# Antibody replacements against a TfoX C-terminal domain-containing protein

The target was a TfoX C-terminal domain-containing protein from the Bacteroidota/Chlorobiota group.

Target sequence: MSKKKIKNTALQKIKNLGPVSTIWLNSIDVHTIDDIKKLGPIVIYHMLKAHGYNVNILMVYALQGAIMDCHWNEIPDKLKKEFQKEIKNNSMKFI

Starting antibody Fv, numbered sequentially along each chain: VH: EVQLEQSGAELMKPGASVKISCKATGYSIYDHPMEWIKQRPGHSLEWIGEIIQLLGRIYYNEKVKGKVTFTADASSNTAYMQLSSLTSEDSAVYYCARIGHAPSYWGQGTTLTVSS VL: DIELTQSPATLSVTPGDSVSLSCRASQSVVTLFHWYQQKSHESPRLLIKYTSRSESGIPSRFSGSGSGTDFTLSINSVETEDFGVYFCQQSYSRPVTFGGGTKLDIK

Computed backbone of the complex, before any changes:
């Protein structure tokens, strides 16, 4: 069983991620689900904002859902609220 | 194995232009942002900017506005930085780098000396 | 621009000592904060990325901590090959900026 296919198509076949988000992630050197797991949704969100992408909390949910292999709207509400708090606090400083 | 190989040292006169190359092996420069960094002797590192080919975007530090131009050539897998209207303030070591969450890779540096 | 202030400027130590290098950002960079080592006539070498995550191949004696505006690089039991200059870097906001450096001298 070859593992070549897993590396090449990891993000393109991941739930919640589409062609646009895949290009954005690749442009900040995020290429696989393992990369997403290692960095976490919040770090990736900030990396995307630092590179000038217009991302919001839905990107965080999409990344977390990708990690959990579920649709982004199926993420536990408590976790969504925690993400909202982290993003809101930092966004108030830079917007 | 990933490697960034830069063009050799340059000795230039004030007012001239120079183009520094950065050839990548082991990956495609189209797929990863490329950073350019300046270091004057005895000074810290200064970010010049980056080229993000996937987006068709280039970002320059405002401090180098009008002095620096980034280009890239897909066929040779080589990135370029051109500095124009050289002054003694441009004397430095210049690095190309792939900086990100993945293992970082830096070119060996290109020493530019501008003297009259 | 986000200014990074490193302290101390120079730190002289005996091999085997443990040390901490400080870097303060002029505004929060969350965790988008990195540490480099540069030896004479060499390119910078990434040690710690995203505050506390070791780059591949970096000795475990190097560790990072902090968040927001205050960050620390710790070196447990300094070795002679650790001599050089250490730079902090933030990647939260363009332009990307570096600290002024801390020179680690081995006595």
């Amino acid at each position: 069983m070859s593992k070549k296919k897993i590396k090449n198509t990891a993000l393109q076949k991941i739930k919640n991620l589409g062609p646009v988000s895949t290009i954005w992630l690749n442009s900040i050197d995020v290429h696989t689900i393992d990369d997403i797991k290692k960095l976490g949704p919040i770090v990736i969100y900030h990396m995307l904002k630092a590179h000038g992408y217009n991302v919001n909390i839905l990107m965080v949910y999409a990344l977390q859902g990708a990690i959990m292999d579920c649709h982004w709207n199926e993420i536990p509400d408590k976790l969504k609220k925690e993400f909202q708090k982290e993003i809101k606090n930092n966004s108030m400083k830079f917007i | 194995e990933v490697q960034l190989e830069q063009s050799g040292a340059e000795l230039m006169k004030p007012g001239a232009s120079v183009k520094i190359s950065c050839k990548a092996t082991g990956y495609s420069i189209y797929d990863h942002p490329m950073e350019w960094i300046k270091q004057r002797p005895g000074h810290s590192l200064e970010w010049i900017g980056e080229i993000i080919q996937l987006l068709g975007r280039i970002y320059y530090n405002e401090k180098v506005k009008g002095k620096v131009t980034f280009t890239a050539d897909a066929s040779s897998n080589t990135a370029y930085m051109q500095l124009s209207s050289l002054t003694s303030e441009d004397s430095a070591v210049y690095y190309c780098a792939r900086i990100g969450h993945a293992p970082s890779y830096w070119g060996q540096g290109t020493t530019l000396t501008v003297s009259s | 621009d986000i200014e990074l202030t490193q302290s101390p400027a120079t730190l002289s130590v005996t091999p085997g000592d443990s040390v901490s290098l400080s870097c303060r950002a002029s505004q929060s960079v969350v965790t988008l904060f990195h540490w480099y080592q540069q030896k004479s006539h060499e390119s910078p070498r990434l040690l710690i990325k995203y505050t506390s995550r070791s780059e591949s191949g970096i000795p475990s004696r190097f560790s990072g901590s902090g968040s927001g505006t205050d960050f620390t690089l710790s070196i447990n039991s300094v070795e002679t090959e650790d001599f050089g200059v250490y730079f902090c870097q933030q990647s939260y906001s363009r332009p990307v900026t570096f600290g002024g450096g801390t020179k680690l001298d081995i006595k």

All structures and binding outcomes described here were computational predictions, and none was measured in the laboratory.

## Candidate 1

The first replacement, H to Y at heavy-chain position 32, was inferior by the score to the starting antibody, which remained the working design. This CDR-H1 histidine had hydrogen-bonded to target D29 and rested against D29 and H31, both in a loop. The tyrosine variant could not be placed confidently on the target. Its longer side chain may have been a poor fit for that polar spot.

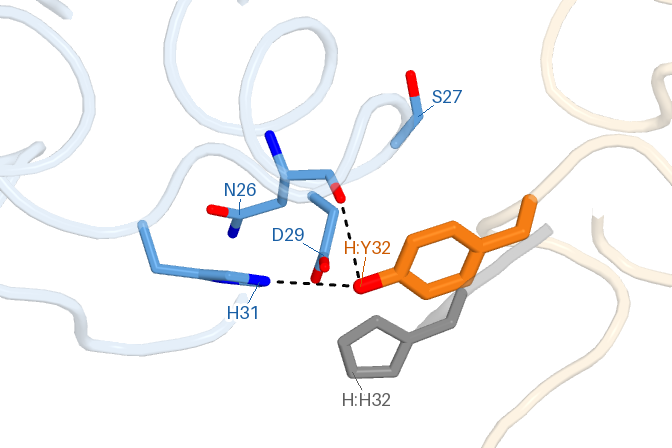
Heavy-chain H to Y at position 32 near target N26, S27, D29 and H31, with the old side chain gray, the new one orange and the target blue. Throughout, dashed lines are the polar contacts of just the one model drawn; only those that persist from model to model count as bonds in the text.

## Candidate 2

Changing Q to A at heavy-chain position 53 was predicted to destabilize the complex. This CDR-H2 glutamine had made no consistent contact with the target, yet the variant had no reliable binding pose. The contacts did not explain the loss.

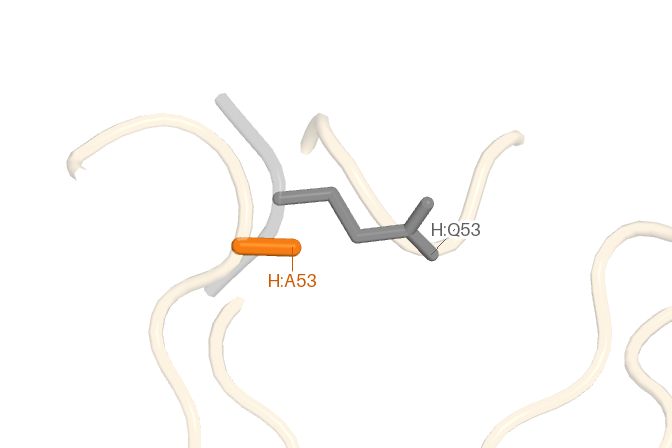
Heavy-chain Q to A at position 53, with no target residue near enough to draw.

## Candidate 3

Three replacements came together: L to Y at heavy-chain position 54, T to D at light-chain position 31 and Y to D at light-chain position 50. The candidate was inferior by the score.

Heavy-chain L54 had lain against target N26 and S27, while light-chain T31 only grazed V43. Light-chain Y50, in CDR-L2, had covered the target's helical L39, V43 and M47. No dependable pose emerged. Two carboxylates beside a hydrophobic patch would be costly to bury, though no single replacement could be blamed.

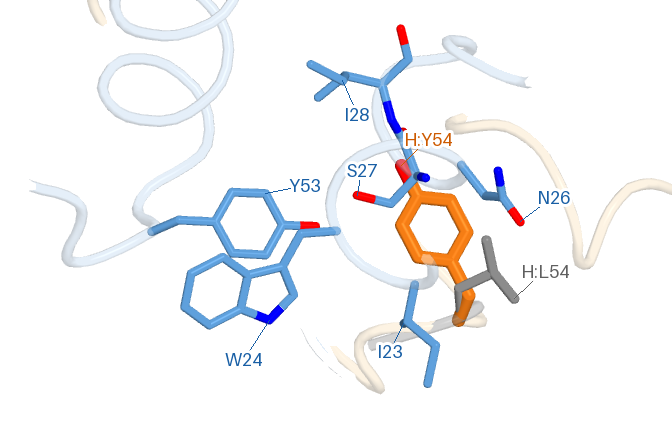
Heavy-chain L to Y at position 54, overlaid on the earlier pose near target I23, N26 and S27.

## Candidate 4

Pairing E to S at heavy-chain position 50 with V to S at light-chain position 30 was predicted to destabilize the complex. The glutamate had been marginally in contact with target H51, whereas the CDR-L1 valine had sat against H46 and N90. The variant's placement was uncertain. A small, polar serine may have supplied too little surface where the valine had been.

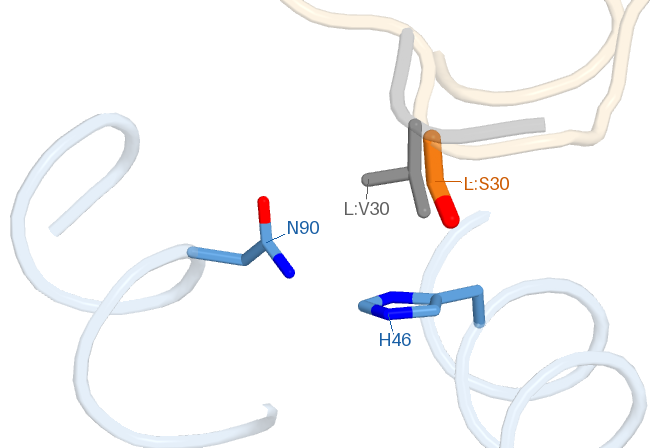
Light-chain V to S at position 30, overlaid on the earlier pose beside target H46 and N90.

## Candidate 5

A single replacement, P to F at heavy-chain position 33, was far superior by the score and gave the new working design.

The CDR-H1 proline had contacted only target S27. Phenylalanine reached S27, I28, H51 and Y53, and its backbone hydrogen-bonded to that of S27. Proline lacks a backbone NH, so replacing it supplied a possible donor as well as a broad ring. That ring probably helped by spanning residues from two separate stretches of the target.

Nearby, heavy-chain R57 gained hydrogen bonds to the backbone of target H51 and G52. Heavy-chain H32 switched its hydrogen bond from target D29 to H31, and heavy-chain L54 lost its packing against N26.

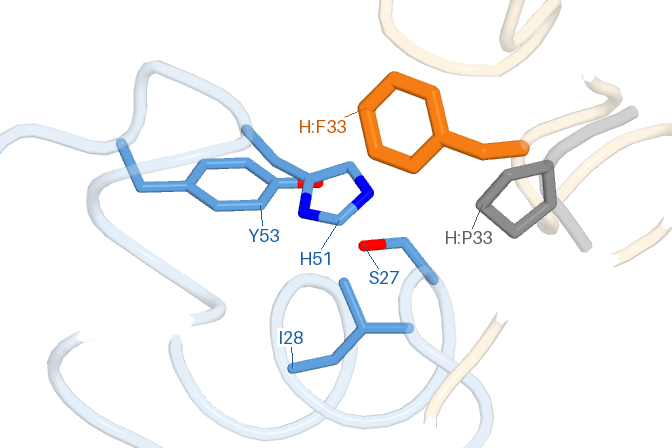
Heavy-chain P to F at position 33 among target S27, I28, H51 and Y53.

## Candidate 6

With L to Y at heavy-chain position 54 and R to M at light-chain position 53, the antibody was inferior by the score to the working design.

The tyrosine pressed against target I23, which the leucine had only brushed. The methionine lay against target K38 and L39 but could not reproduce the arginine's hydrogen bond to the K38 backbone. Heavy-chain H101 gained a hydrogen bond to target D35, while heavy-chain H32 lost its contacts with H31 and heavy-chain F33 lost its backbone bond. The added packing apparently did not offset what was given up.

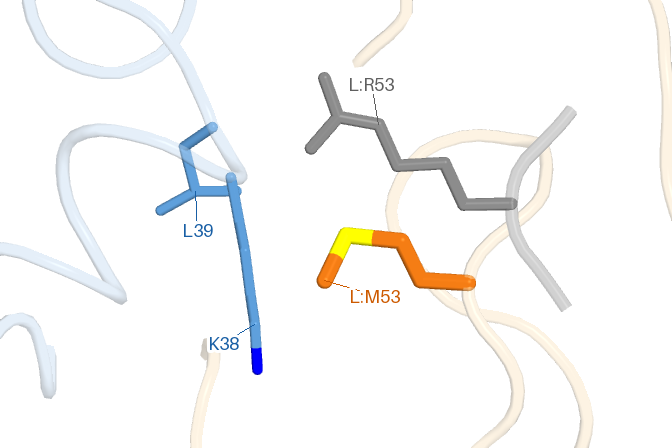
Light-chain R to M at position 53 beside target K38 and L39.

## Candidate 7

This candidate combined P to S at heavy-chain position 103, S to M at light-chain position 28 and L to F at light-chain position 32. Together they were predicted to destabilize the complex.

Heavy-chain position 103 stayed at the fringe of target D29, and the methionine lost the serine's contact with target F94. The phenylalanine kept the leucine's partners, target V43, H46 and M47, and added M92. Light-chain T31 picked up target F94, and light-chain Y92 hydrogen-bonded to N90.

However, heavy-chain F33 lost its backbone bond and its contact with target I28, and heavy-chain H32 came off H31. Gains on one chain may have come at the other's expense.

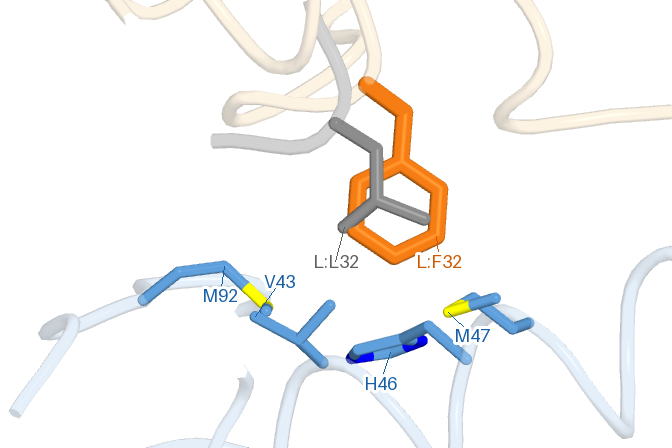
Light-chain L to F at position 32 with target V43, H46, M47 and M92.

## Candidate 8

The light chain received T to L at position 31, L to W at position 32 and S to N at position 91. The result was far inferior by the score.

Light-chain T31 and S91 had only skimmed target V43 and A50, respectively, while L32 had nestled against V43, H46 and M47. No convincing pose was found. Enlarging three side chains plausibly crowded this helical face, although their effects were not separated.

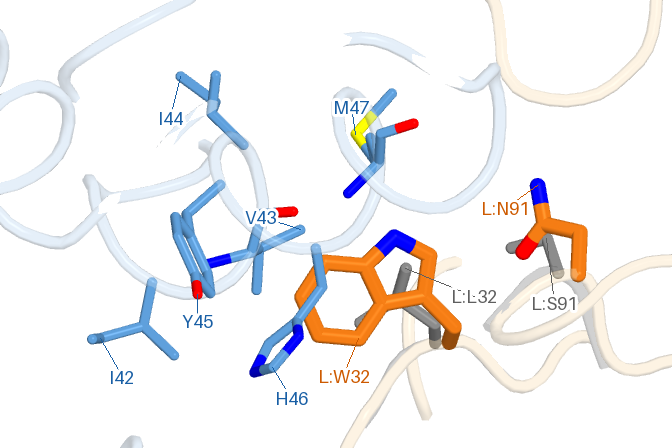
Light-chain L to W at position 32 and S to N at position 91, overlaid on the earlier pose near target V43, H46 and M47.

## Candidate 9

Two light-chain replacements, V to I at position 30 and Y to F at position 92, were predicted to stabilize the complex. Both were carried into the working design.

Their partners stayed the same: isoleucine met target H46 and N90, and the CDR-L3 phenylalanine met H46. One added methylene and one fewer hydroxyl may have made a snugger, less polar surface around that histidine, but neither was tested alone. The gain came even though heavy-chain H32 lost its hydrogen bond and packing with target H31, and heavy-chain F33 lost its backbone bond. Those contacts were therefore apparently dispensable.

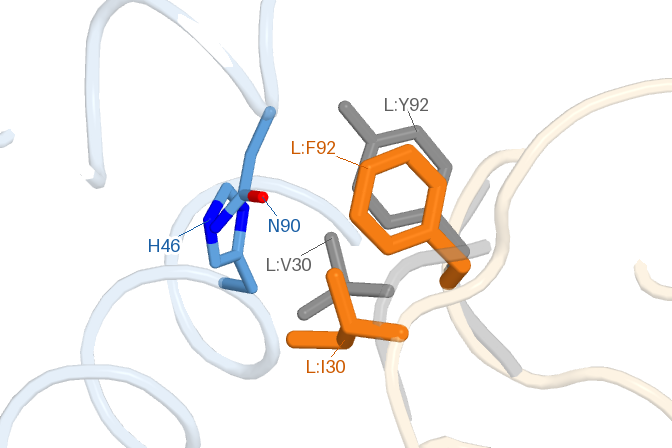
Light-chain V to I at position 30 and Y to F at position 92 beside target H46 and N90.

## Candidate 10

The heavy chain took S to V at position 28, E to T at position 50 and R to N at position 98, which were predicted to destabilize the complex greatly.

The serine and glutamate had made only glancing contact with target K4 and H51, respectively. The CDR-H3 arginine had formed a salt bridge with target D29, which a short, neutral asparagine could not replace. That was a plausible cause, but the variant gave no reliable pose in which to check it.

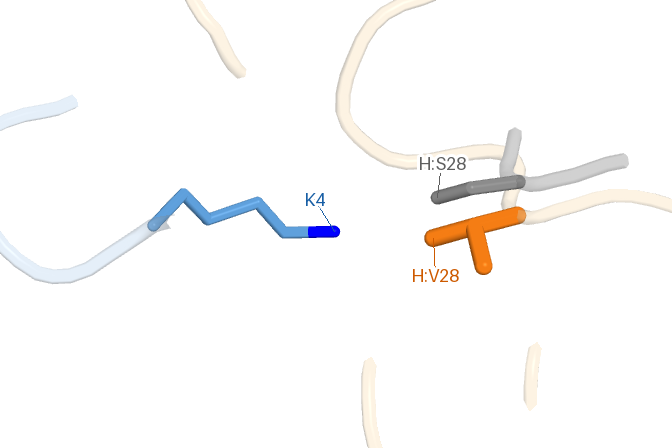
Heavy-chain S to V at position 28 near target K4.

## Candidate 11

H to Y at heavy-chain position 32 was tried again, now in the updated working design, and was far inferior by the score. By this stage the histidine lay only loosely against target N26, S27, D29 and H31. Tyrosine again left the pose unresolved, suggesting that light contact did not mean room for a larger ring.

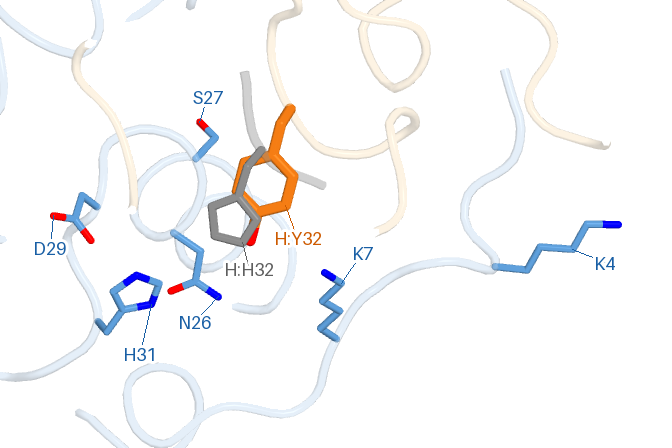
Heavy-chain H to Y at position 32 near target N26, S27, D29 and H31.

## Candidate 12

Here H to Y at heavy-chain position 32 was joined by H to A at position 101 and A to K at position 102 of the same chain. A large destabilization of the complex was predicted.

The tyrosine settled against target S27, D29 and H31. In CDR-H3, the histidine had contacted target I28 and hydrogen-bonded to H51; its alanine replacement met D29 and made a backbone-to-backbone bond with I28. The lysine packed against target D29, which the old alanine had scarcely reached, and formed a salt bridge with D35. These attractive-looking contacts did not account for the outcome.

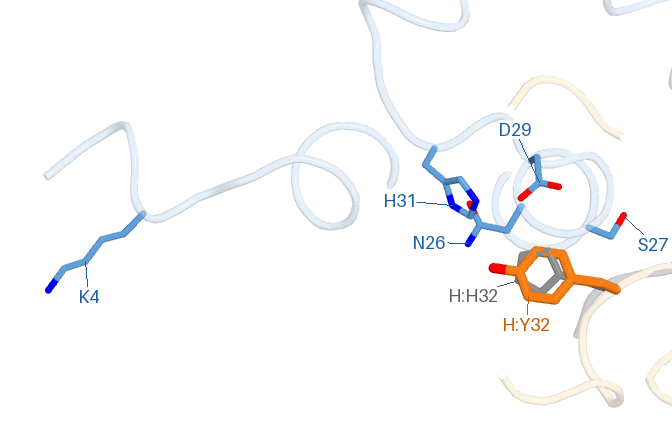
Heavy-chain H to Y at position 32 with target K4, N26, S27, D29 and H31.

## Candidate 13

Replacing R with V at light-chain position 94 made the design far inferior by the score. The CDR-L3 arginine had lain against target A50 and hydrogen-bonded to its backbone, whereas valine hardly reached it. Because this replacement stood alone, it suggested that the position needed a long side chain able to donate a hydrogen bond.

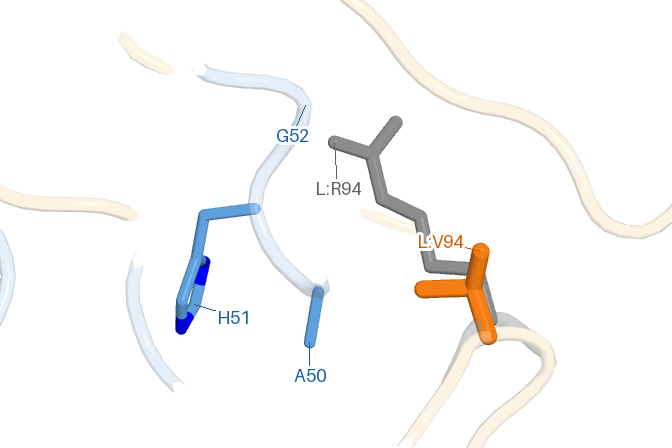
Light-chain R to V at position 94 near target A50, H51 and G52.

## Candidate 14

H to Y at heavy-chain position 32 and A to K at heavy-chain position 102 were predicted to destabilize the complex severely. Both original residues had sat at the margins of target D29, and the variant had no trustworthy pose. Keeping heavy-chain H101 thus did not rescue the other two replacements from candidate 12.

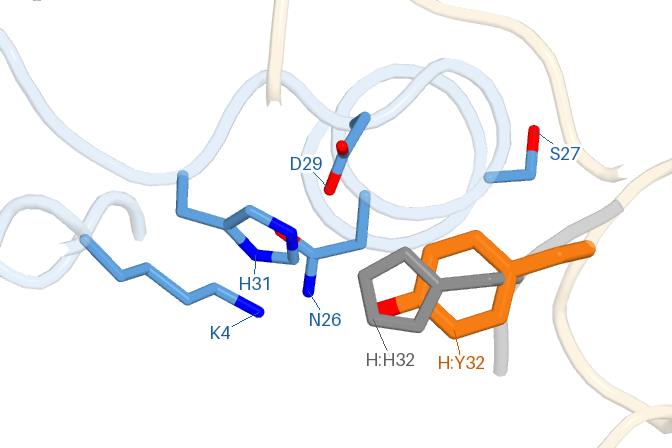
Heavy-chain H to Y at position 32 beside target N26, S27, D29 and H31.

## Candidate 15

The combination of E to I at heavy-chain position 35 and Y to N at light-chain position 50 was far inferior by the score. The glutamate had just reached target H51, while the tyrosine had covered L39 and M47. The variant could not be positioned with confidence. As in candidate 3, a small polar residue may have served that hydrophobic patch poorly, though both candidates carried other replacements.

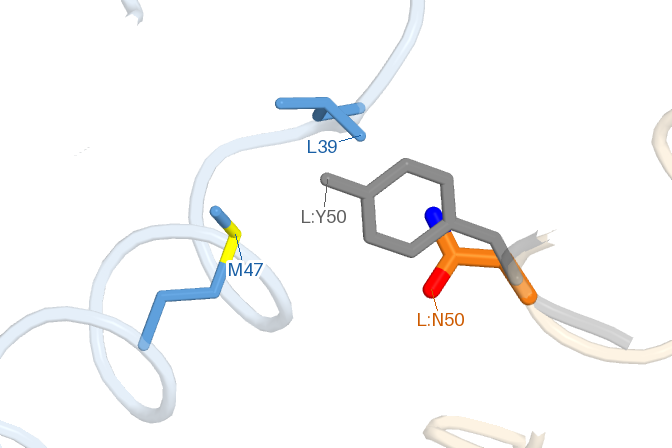
Light-chain Y to N at position 50, overlaid on the earlier pose beside target L39 and M47.

## Candidate 16

Reversing the charge with R to D at heavy-chain position 57 was predicted to destabilize the complex sharply. The CDR-H2 arginine had hydrogen-bonded to the backbone of target G52 and lain against Y53. Aspartate gave no credible pose, probably because it lacked both the reach and the hydrogen-bond donors that suited this loop.

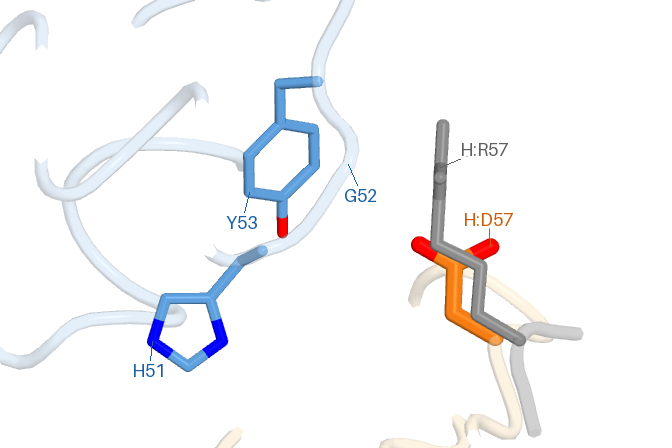
Heavy-chain R to D at position 57, overlaid on the earlier pose near target H51, G52 and Y53.

## Candidate 17

This candidate carried S to Y at heavy-chain position 28, Y to N at heavy-chain position 59 and R to T at light-chain position 53. It was superior by the score, and all three entered the working design.

The new tyrosine packed against target K4, which serine had barely reached; an aromatic ring can lie well along a lysine's hydrocarbon stem. The asparagine hydrogen-bonded to the backbone of target H51, where the old tyrosine no longer held a stable contact. The threonine gave up the arginine's contact with target K38. The heavy-chain gains may have outweighed that loss, but individual contributions were unknown.

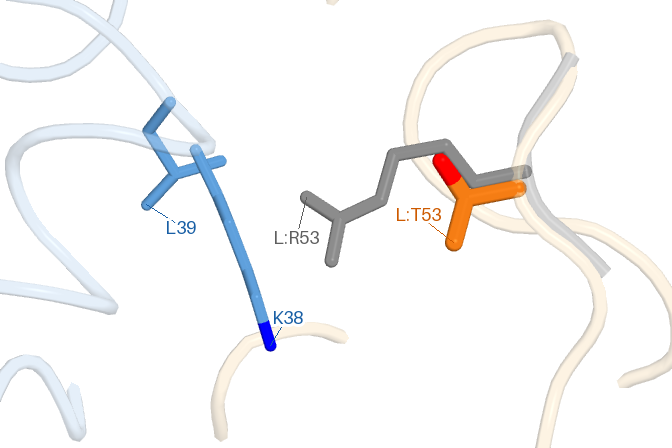
Light-chain R to T at position 53 near target K38 and L39.

## Candidate 18

I to V at heavy-chain position 52, together with L to N at light-chain position 32, proved far inferior by the score.

The isoleucine had rested on target S27, and the leucine on V43, H46 and M47. The antibody now adopted a different pose, with the valine grazing target A50 and the asparagine hydrogen-bonded to the I23 backbone. Reducing nonpolar contact on both chains may have undermined the earlier arrangement.

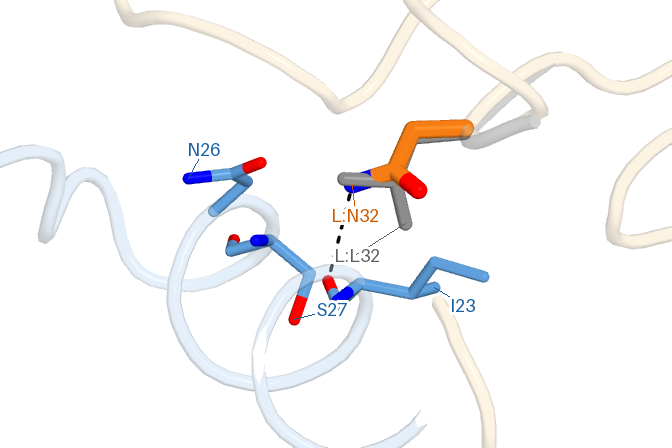
Light-chain L to N at position 32, with the old binder overlaid on the new pose near target I23, N26 and S27.

## The final design and what the target favors

Candidate 17 was the best design, far superior by the score to the starting antibody and with a confidently predicted interface. It carried heavy-chain Y28, F33 and N59 and light-chain I30, T53 and F92.

Final sequence: VH: EVQLEQSGAELMKPGASVKISCKATGYYIYDHFMEWIKQRPGHSLEWIGEIIQLLGRINYNEKVKGKVTFTADASSNTAYMQLSSLTSEDSAVYYCARIGHAPSYWGQGTTLTVSS VL: DIELTQSPATLSVTPGDSVSLSCRASQSVITLFHWYQQKSHESPRLLIKYTSTSESGIPSRFSGSGSGTDFTLSINSVETEDFGVYFCQQSFSRPVTFGGGTKLDIK

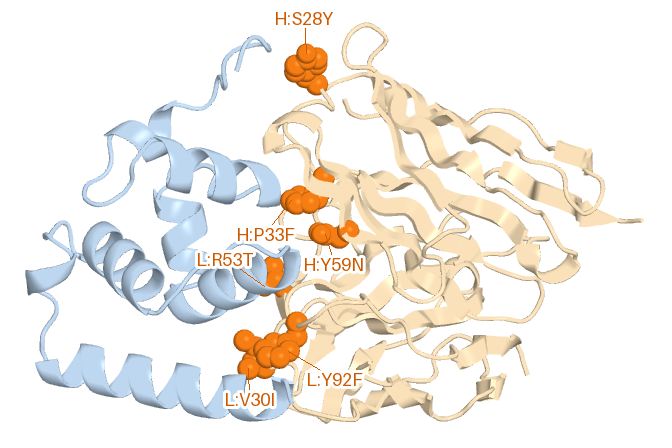
The whole final complex, with the target pale blue, the binder pale orange and side chains differing from the start as orange spheres.

The predictions most clearly favored an aromatic ring at heavy-chain position 33, against target S27, H51 and Y53, with aliphatic heavy-chain I52 and L55 contacting the same region. They also favored nonpolar cover for target L39, V43, H46 and M47, supplied by light-chain I30, L32, Y50 and F92.

Among polar contacts, single replacements supported keeping the long, hydrogen-bonding arginines at heavy-chain position 57 and light-chain position 94, near target A50 to Y53. Evidence was less direct for heavy-chain R98 and H101 facing the acidic D29 and D35, for heavy-chain N59 at the H51 backbone and for heavy-chain Y28 against K4.

The predictions argued against tyrosine at heavy-chain position 32, which lost in every background tried, and against alanine at heavy-chain position 53. With less certainty, since these came in combinations, they disfavored small polar residues at light-chain positions 30, 32 and 50, and bulky aromatic rings at light-chain position 32 or heavy-chain position 54.